# Nanobody design against a Chryseobacterium cyclic nucleotide-binding domain-containing protein

Target sequence: METLIKSILQHVPLSPEEIAACKSFWTEKILEKGDFLLRNGEVCRYDSYIISGVVKAFCINEENGNEEILFLAIDHWWATDIASFSKQKPSIYNIQAVEKTKLLQISHQSFQKMLREKLIWFNRIYFFS

Starting nanobody (numbered sequentially, not by an antibody scheme): QVQLQESGGGLVQPGGSLRLSCAASGRTLSRGLLSWFRQAPGKEREFVAVAYFRRDIIFYADSVQGRFTVSRDDAKNTVYLQMNSLKPEDTAVYYCAIKGPRPGRGFRNYWGQGTQVTVSS

Structure prediction before any mutation:
Amino acid sequence: METLIKSILQHVPLSPEEIAACKSFWTEKILEKGDFLLRNGEVCRYDSYIISGVVKAFCINEENGNEEILFLAIDHWWATDIASFSKQKPSIYNIQAVEKTKLLQISHQSFQKMLREKLIWFNRIYFFS
Amino acid sequence: QVQLQESGGGLVQPGGSLRLSCAASGRTLSRGLLSWFRQAPGKEREFVAVAYFRRDIIFYADSVQGRFTVSRDDAKNTVYLQMNSLKPEDTAVYYCAIKGPRPGRGFRNYWGQGTQVTVSS
Repeated sequence: METLIKSILQHVPLSPEEIAACKSFWTEKILEKGDFLLRNGEVCRYDSYIISGVVKAFCINEENGNEEILFLAIDHWWATDIASFSKQKPSIYNIQAVEKTKLLQISHQSFQKMLREKLIWFNRIYFFS
Repeated sequence: QVQLQESGGGLVQPGGSLRLSCAASGRTLSRGLLSWFRQAPGKEREFVAVAYFRRDIIFYADSVQGRFTVSRDDAKNTVYLQMNSLKPEDTAVYYCAIKGPRPGRGFRNYWGQGTQVTVSS
């Protein structure tokens, strides 16, 4: 939680009250090695922050069935298809845990509520930087 | 300011070997993610390898798996790409890149200038 808040504070100043409210919107998720956080063709309904672990983002080459790695994400990085999350449209790639991974997640619905009620300026920096 | 310098490219015959180097200033390479990419003329930049040395996690593109190896020298703050059994299809400009934090959500790639590898008889 502390590292997530520090990451947010690099982009927007928050008061102690706003920090407390921000923390209340996030829930923990644990992925075991090999679990999918997101599959190609699914809508990304959660914004996910890595507390610990490693995930890979990849697509499947339809000609040969091979995994084509787009990127890895590690501790204190975001593990979200942000285009899919922001637009609520199907994802173009998969996100899968390479090892046991602990995440903090916020649903799209809760994120919209957070923006409307407490942290409206957050959207412009958070999604488009 | 982070600066990356690739070196070790050149002309080599099919079946030959080269070792590329990626040296950095301004950041320790072995504590984060380092990637190798390549770009052949008229093609899009292609993933070659990614390494997270702290967890001993290394992935290779299927086209280079078993022929290319990533390694490091922490004392020199340098990462290497050992390329064996080279094929004409490996001809490209090779880039190293590191991901760094940036404002907002994105990760910024810091790219080197690239080094030319040419495989021809």

All structures and effects on binding described here were predicted by computation rather than measured in experiments.

1. The first variant applied L33R/G104N/F107D to the starting design. Leu33 in CDR1 had rested against the target's Leu72, Ile74 and Trp77, while in CDR3 Gly104 had grazed target His11 and Phe107 had touched Trp77. The combination was expected to reduce affinity and was dropped. No reliable binding pose emerged. Placing charges against a hydrophobic patch was a plausible cause, though the edits could not be judged separately.

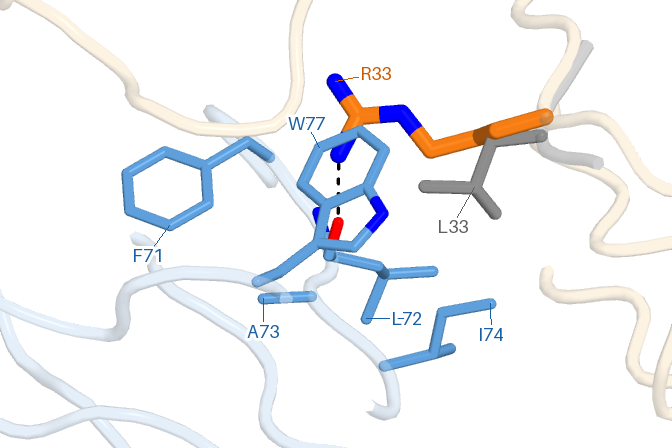
L33R beside target Leu72, Ile74 and Trp77, with the old side chain gray, the new one orange and target residues blue. Dashes in these pictures mark polar contacts in a single prediction; the text goes by what most predictions agree on, which may be fewer bonds.

2. L33K changed only the leucine that met the target's Leu72, Ile74 and Trp77. This too was expected to reduce affinity, so the starting design remained the running best. The nanobody could not be placed with confidence. Burying a charge costs its favorable interactions with water, and these nonpolar neighbors probably offered lysine nothing in return.

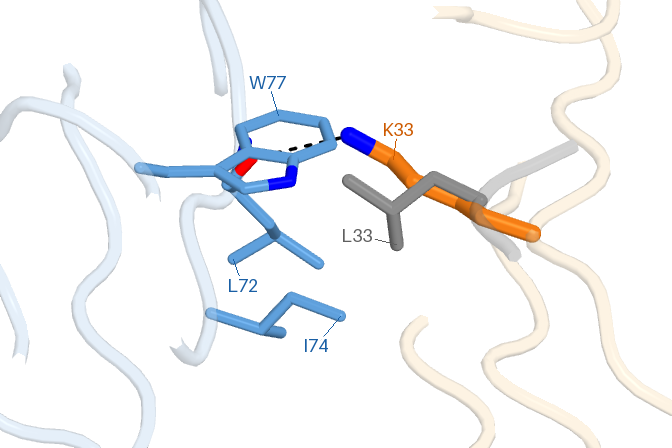
L33K with target Leu72, Ile74 and Trp77.

3. N109Y replaced a CDR3 asparagine that had no consistent contact with the target. Expected to enhance affinity, the variant became the running best. Tyr109 lightly brushed the target's Leu70 and Phe71, and the binder's Phe59 gained contact with target Ile69. The larger aromatic side chain may have reached hydrophobic surface that asparagine could not.

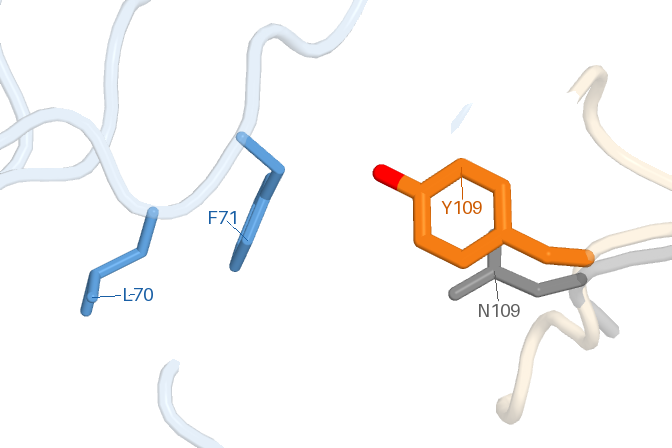
N109Y with target Leu70 and Phe71.

4. P103D altered a CDR3 proline whose backbone had formed a hydrogen bond with the target's Ser129. Predicted affinity was essentially unchanged, and the edit was not kept. Asp103 lay against the same serine, suggesting that one modest contact had replaced another.

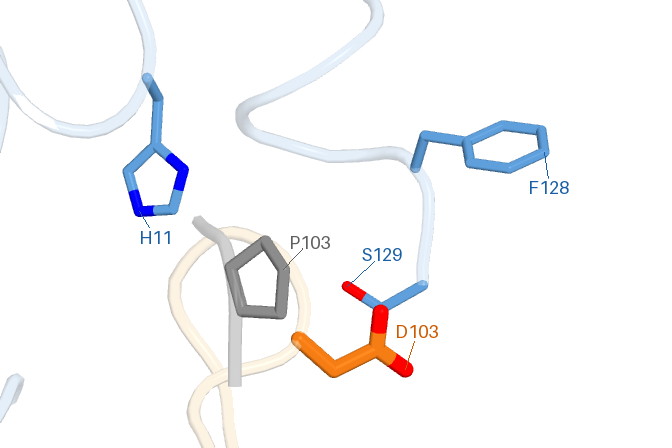
P103D with target His11, Phe128 and Ser129.

5. Y52L/K99L/R105G spanned two loops. Tyr52 in CDR2 had touched the target's Val54 and Ile74, and Lys99 in CDR3 had touched its Trp77. Arg105, also in CDR3, had made a salt bridge to target Asp47, a hydrogen bond to Thr80 and contacts with Trp78, Ile82 and Tyr126. The variant was expected to reduce affinity sharply and was discarded. It gave no dependable pose. Glycine could not supply the arginine's side-chain interactions, but either of the other edits might also have been responsible.

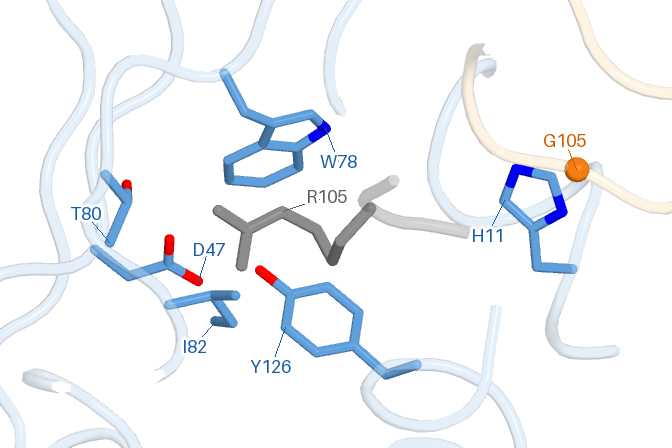
R105G laid onto the earlier design's pose, with target Asp47, Trp78, Thr80, Ile82 and Tyr126.

6. Y52S/P103I/F107W changed the tyrosine beside target Val54 and Ile74, the proline hydrogen-bonded to target Ser129, and the phenylalanine now lying against target Phe71. A large reduction in affinity was expected, and the running best stood. The arrangement of the complex was uncertain. Serine may have left a gap, or tryptophan may have crowded its neighbors, and this variant could not distinguish such effects.

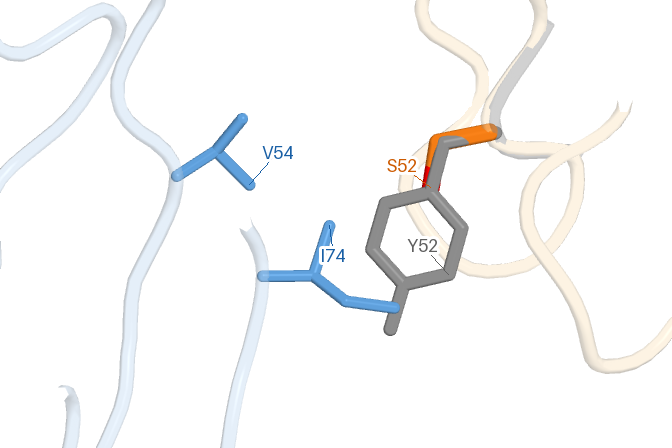
Y52S laid onto the earlier design's pose, with target Val54 and Ile74.

7. G100V added a side chain at a CDR3 position without a persistent target contact. It was expected to leave affinity about the same, so glycine stayed. Valine found no lasting partner either, which probably explained the tolerance, although the binder's adjacent Pro101 gained contact with target Trp77.

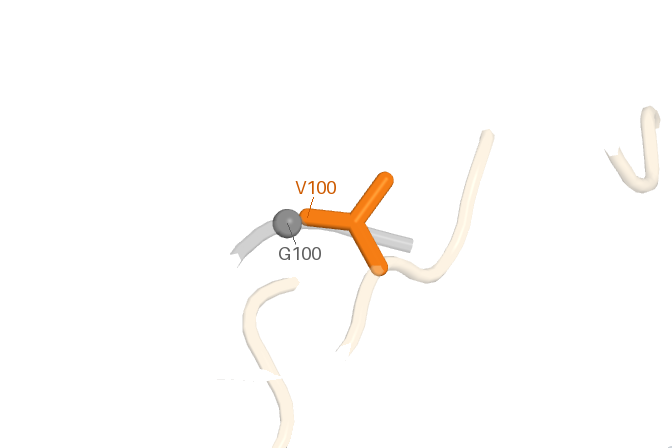
G100V, with no target residue near enough to be drawn.

8. R55K/P101Q/G106R combined edits in CDR2 and CDR3. Arg55 in CDR2 had formed salt bridges with the target's Asp75 and Glu99, Pro101 had lacked a steady partner, and Gly106 had skimmed target Ser129. Together the edits were expected to enhance affinity, and all three were carried forward. Lys55 lay against Glu99 and kept only that salt bridge, while Gln101 and Arg106 made no consistent contact. These contacts did not explain the gain.

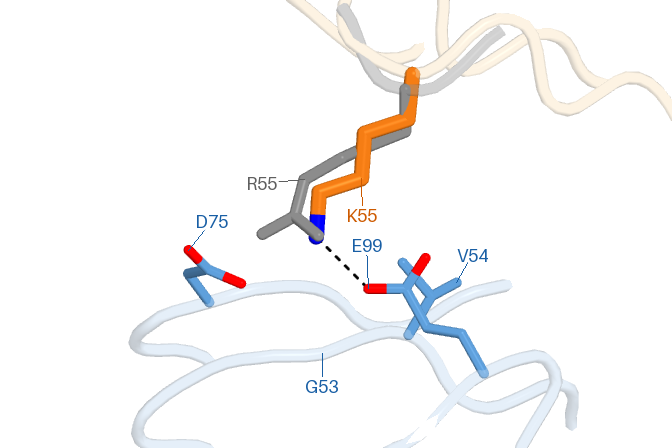
R55K with target Gly53, Val54, Asp75 and Glu99.

9. K55Q/F59S/K99Y came next. Lys55 had paired with target Glu99, Phe59 in CDR2 had nestled among the target's Lys56, Leu72 and Val98, and the binder's Lys99 had touched target Phe71 and Trp77. The set was expected to reduce affinity greatly and was rejected. No convincing pose was found. Losing both a salt bridge and a well-packed ring could account for this, while the effect of the new tyrosine remained unknown.

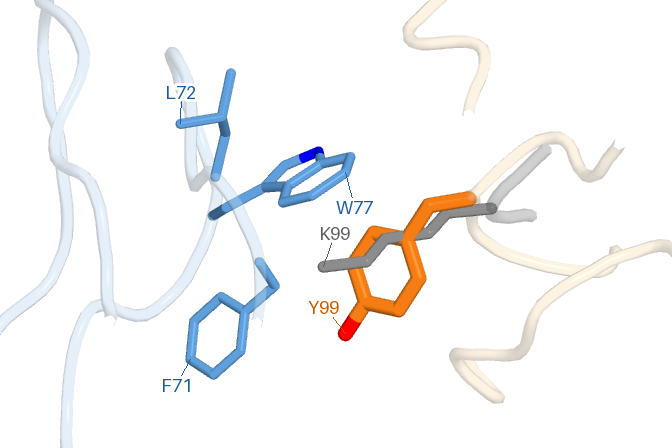
K99Y laid onto the earlier design's pose, with target Phe71, Leu72 and Trp77.

10. Y52F removed just the hydroxyl from the ring that met the target's Val54 and Ile74. The edit was expected to reduce affinity substantially, so tyrosine was retained. Phe52 kept the same neighbors, and the binder's Arg54 even gained a salt bridge to target Asp75. The hydroxyl therefore appeared to matter, although the contacts did not show why.

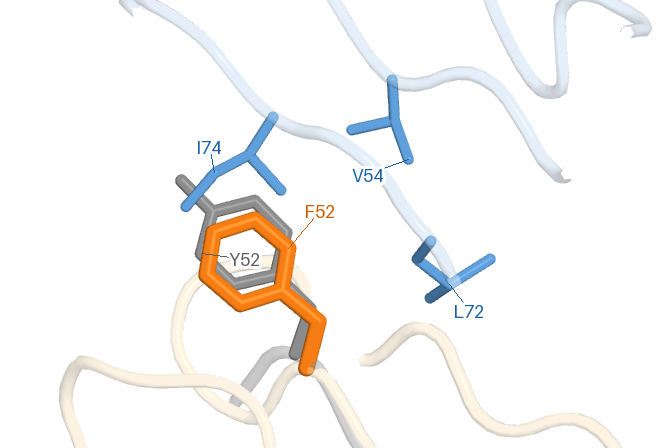
Y52F with target Val54, Leu72 and Ile74.

11. F59Q/P103S/R105E introduced three polar or charged residues. Phe59 had contacted the target's Lys56, Leu72 and Val98, Pro103 had just reached its Gln10, and Arg105 had paired with its Asp47 while lying against Trp78. Affinity was expected to fall steeply, and none of the edits was kept. The complex could not be modelled with confidence. Glutamate may have been repelled by Asp47, and the missing aromatic ring could also have contributed.

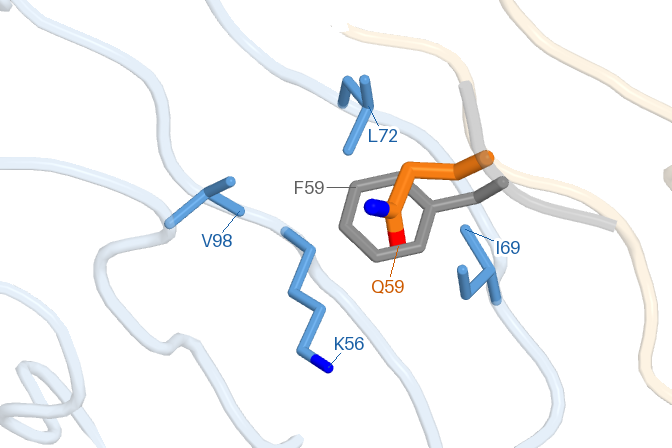
F59Q with target Lys56, Ile69, Leu72 and Val98.

12. F59N alone replaced the ring seated among the target's Lys56, Leu72 and Val98. It was expected to reduce affinity severely, leaving the running best in place. Again there was no trustworthy pose. A small polar side chain probably could not cover this largely nonpolar surface, consistent with the earlier variants carrying serine or glutamine here.

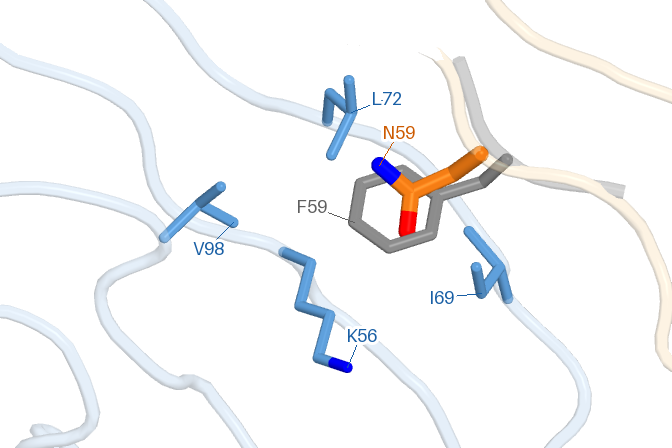
F59N with target Lys56, Ile69, Leu72 and Val98.

13. Y52I put a branched aliphatic residue where tyrosine had touched target Val54 and Ile74. The expected reduction in affinity was large, and the edit was set aside. No binding orientation could be assigned reliably. Taken with Y52F and the variants containing leucine or serine, this suggested that neither hydrophobicity nor a hydroxyl alone could stand in for tyrosine.

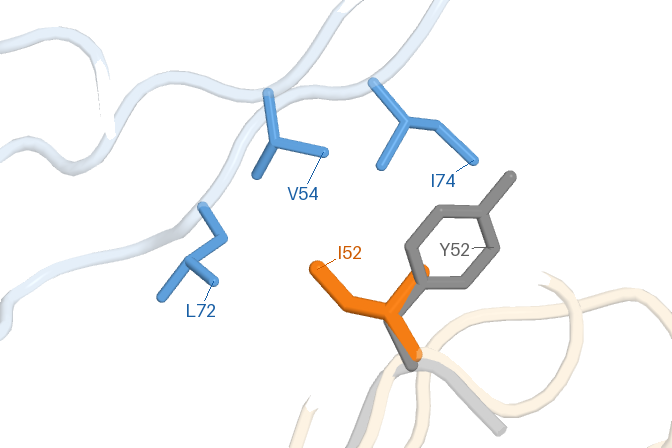
Y52I with target Val54, Leu72 and Ile74.

14. K99L, this time by itself, changed the CDR3 lysine lying against the target's Phe71 and Trp77. It was expected to enhance affinity and joined the running best. Leucine touched the same rings, probably supplying nonpolar packing without the cost of a partly buried charge. Its presence in variant 5 showed how a useful edit could be masked by its companions.

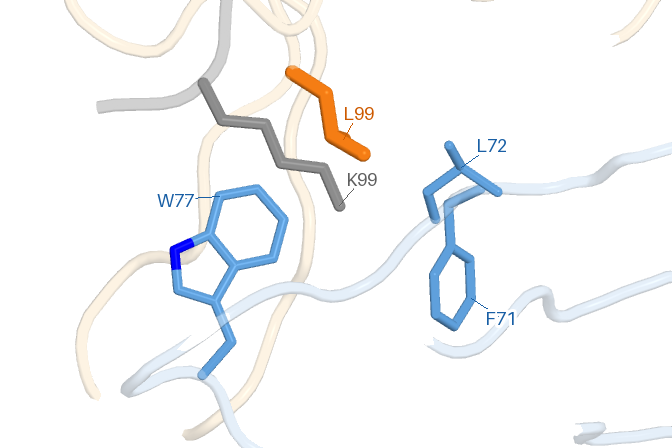
K99L with target Phe71, Leu72 and Trp77.

15. L33I exchanged the leucine against target Leu72, Ile74 and Trp77 for its isomer. Enhanced affinity was expected, and this variant became the running best. Ile33 kept the same partners, while the binder's Arg105 lost contact with target Tyr126. The contacts offered no clear explanation, though branching nearer the backbone may have improved the fit. Unlike lysine and arginine, isoleucine preserved the site's hydrophobic character.

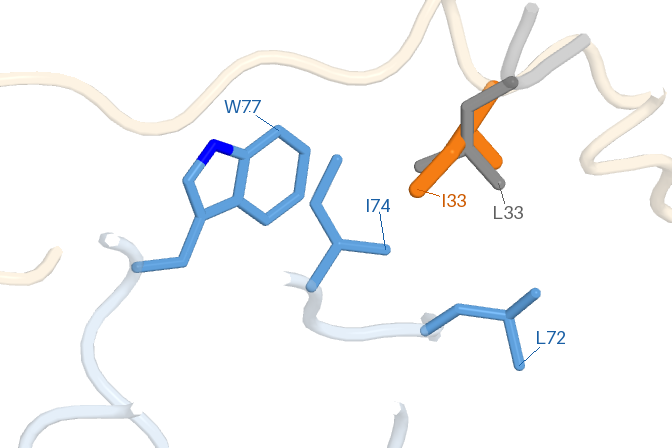
L33I with target Leu72, Ile74 and Trp77.

16. I57V shortened a CDR2 side chain that had touched the target's Val54 and Val98. Little change in affinity was expected, and isoleucine remained. Val57 still reached Val98 but no longer Val54, implying that the extra carbon contributed little.

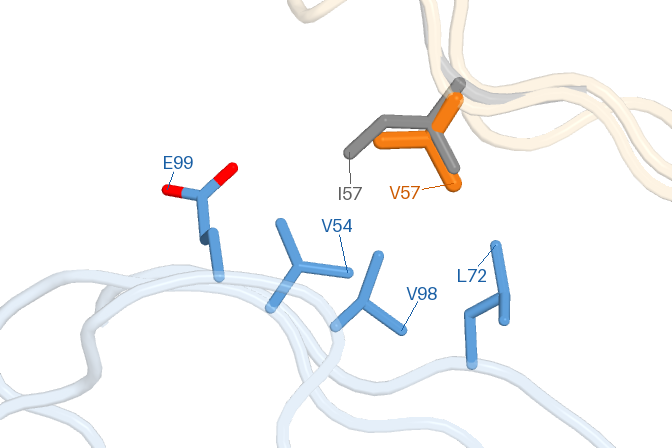
I57V with target Val54, Leu72, Val98 and Glu99.

17. F59W/G100N/F107S enlarged one aromatic side chain and removed another. Phe59 had contacted the target's Lys56, Ile69, Leu72 and Val98, Gly100 had grazed its Trp77, and Phe107 had covered its Phe71, Ala73 and Trp77. This variant was expected to reduce affinity strongly and was not adopted. Trp59 lost Ile69, Ser107 retained only Phe71, and Asn100 still only brushed Trp77. Elsewhere, the binder's Ile57 lost Val98, while its Lys55, Leu99 and Tyr109 gained target Val54, Leu72 and Leu70, respectively. Poorer packing at either aromatic position may have outweighed those gains.

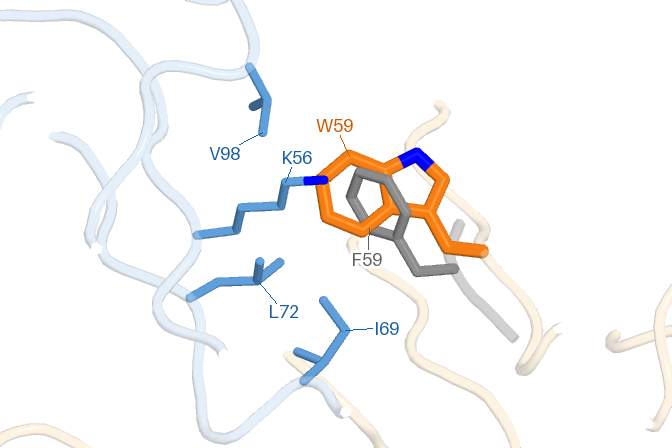
F59W with target Lys56, Ile69, Leu72 and Val98.

18. F107L substituted leucine for the ring over the target's Phe71, Ala73 and Trp77. Affinity was expected to hold roughly steady, and the edit was not carried forward. Leu107 kept Phe71 and Trp77, while the binder's Arg105 regained a hydrogen bond to target Thr80 and contact with Tyr126. A sizeable hydrophobic side chain seemed sufficient here, even without an aromatic ring.

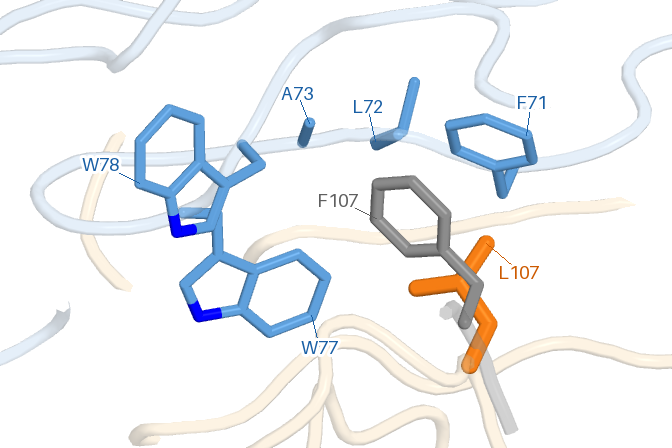
F107L with target Phe71, Leu72, Ala73, Trp77 and Trp78.

The best design overall was variant 15, carrying L33I/R55K/K99L/P101Q/G106R/N109Y. These edits were expected to enhance affinity greatly over the starting design, and the interface was predicted with moderate confidence.

Final sequence: QVQLQESGGGLVQPGGSLRLSCAASGRTLSRGILSWFRQAPGKEREFVAVAYFRKDIIFYADSVQGRFTVSRDDAKNTVYLQMNSLKPEDTAVYYCAILGQRPGRRFRYYWGQGTQVTVSS

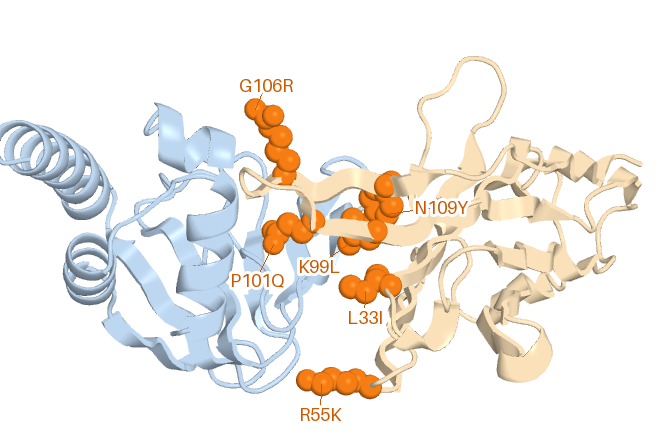
The final complex, with the target pale blue, the binder pale orange and side chains that differ from the start as orange spheres.

The predictions favored a binder that covered the target's hydrophobic surface around Phe71, Leu72, Ile74 and Trp77 with nonpolar side chains. On the binder, this meant isoleucine at 33, leucine at 99, and phenylalanine or leucine at 107. In CDR2 they favored tyrosine specifically at 52, against target Val54 and Ile74, and phenylalanine at 59, against target Lys56, Ile69, Leu72 and Val98. Position 57 accepted isoleucine or valine.

Around this core, tyrosine was preferred to asparagine at binder position 109, where it hydrogen-bonded to the backbone of target Leu70 in the final model. The binder's Gln101 did likewise with target Trp78, and its Lys55 and Arg105 supplied positive charges opposite target Glu99 and Asp47, although these three positions were never edited alone. The predictions argued against placing a charge at 33 or 99, putting a small polar residue at 59, or replacing Tyr52, even with phenylalanine.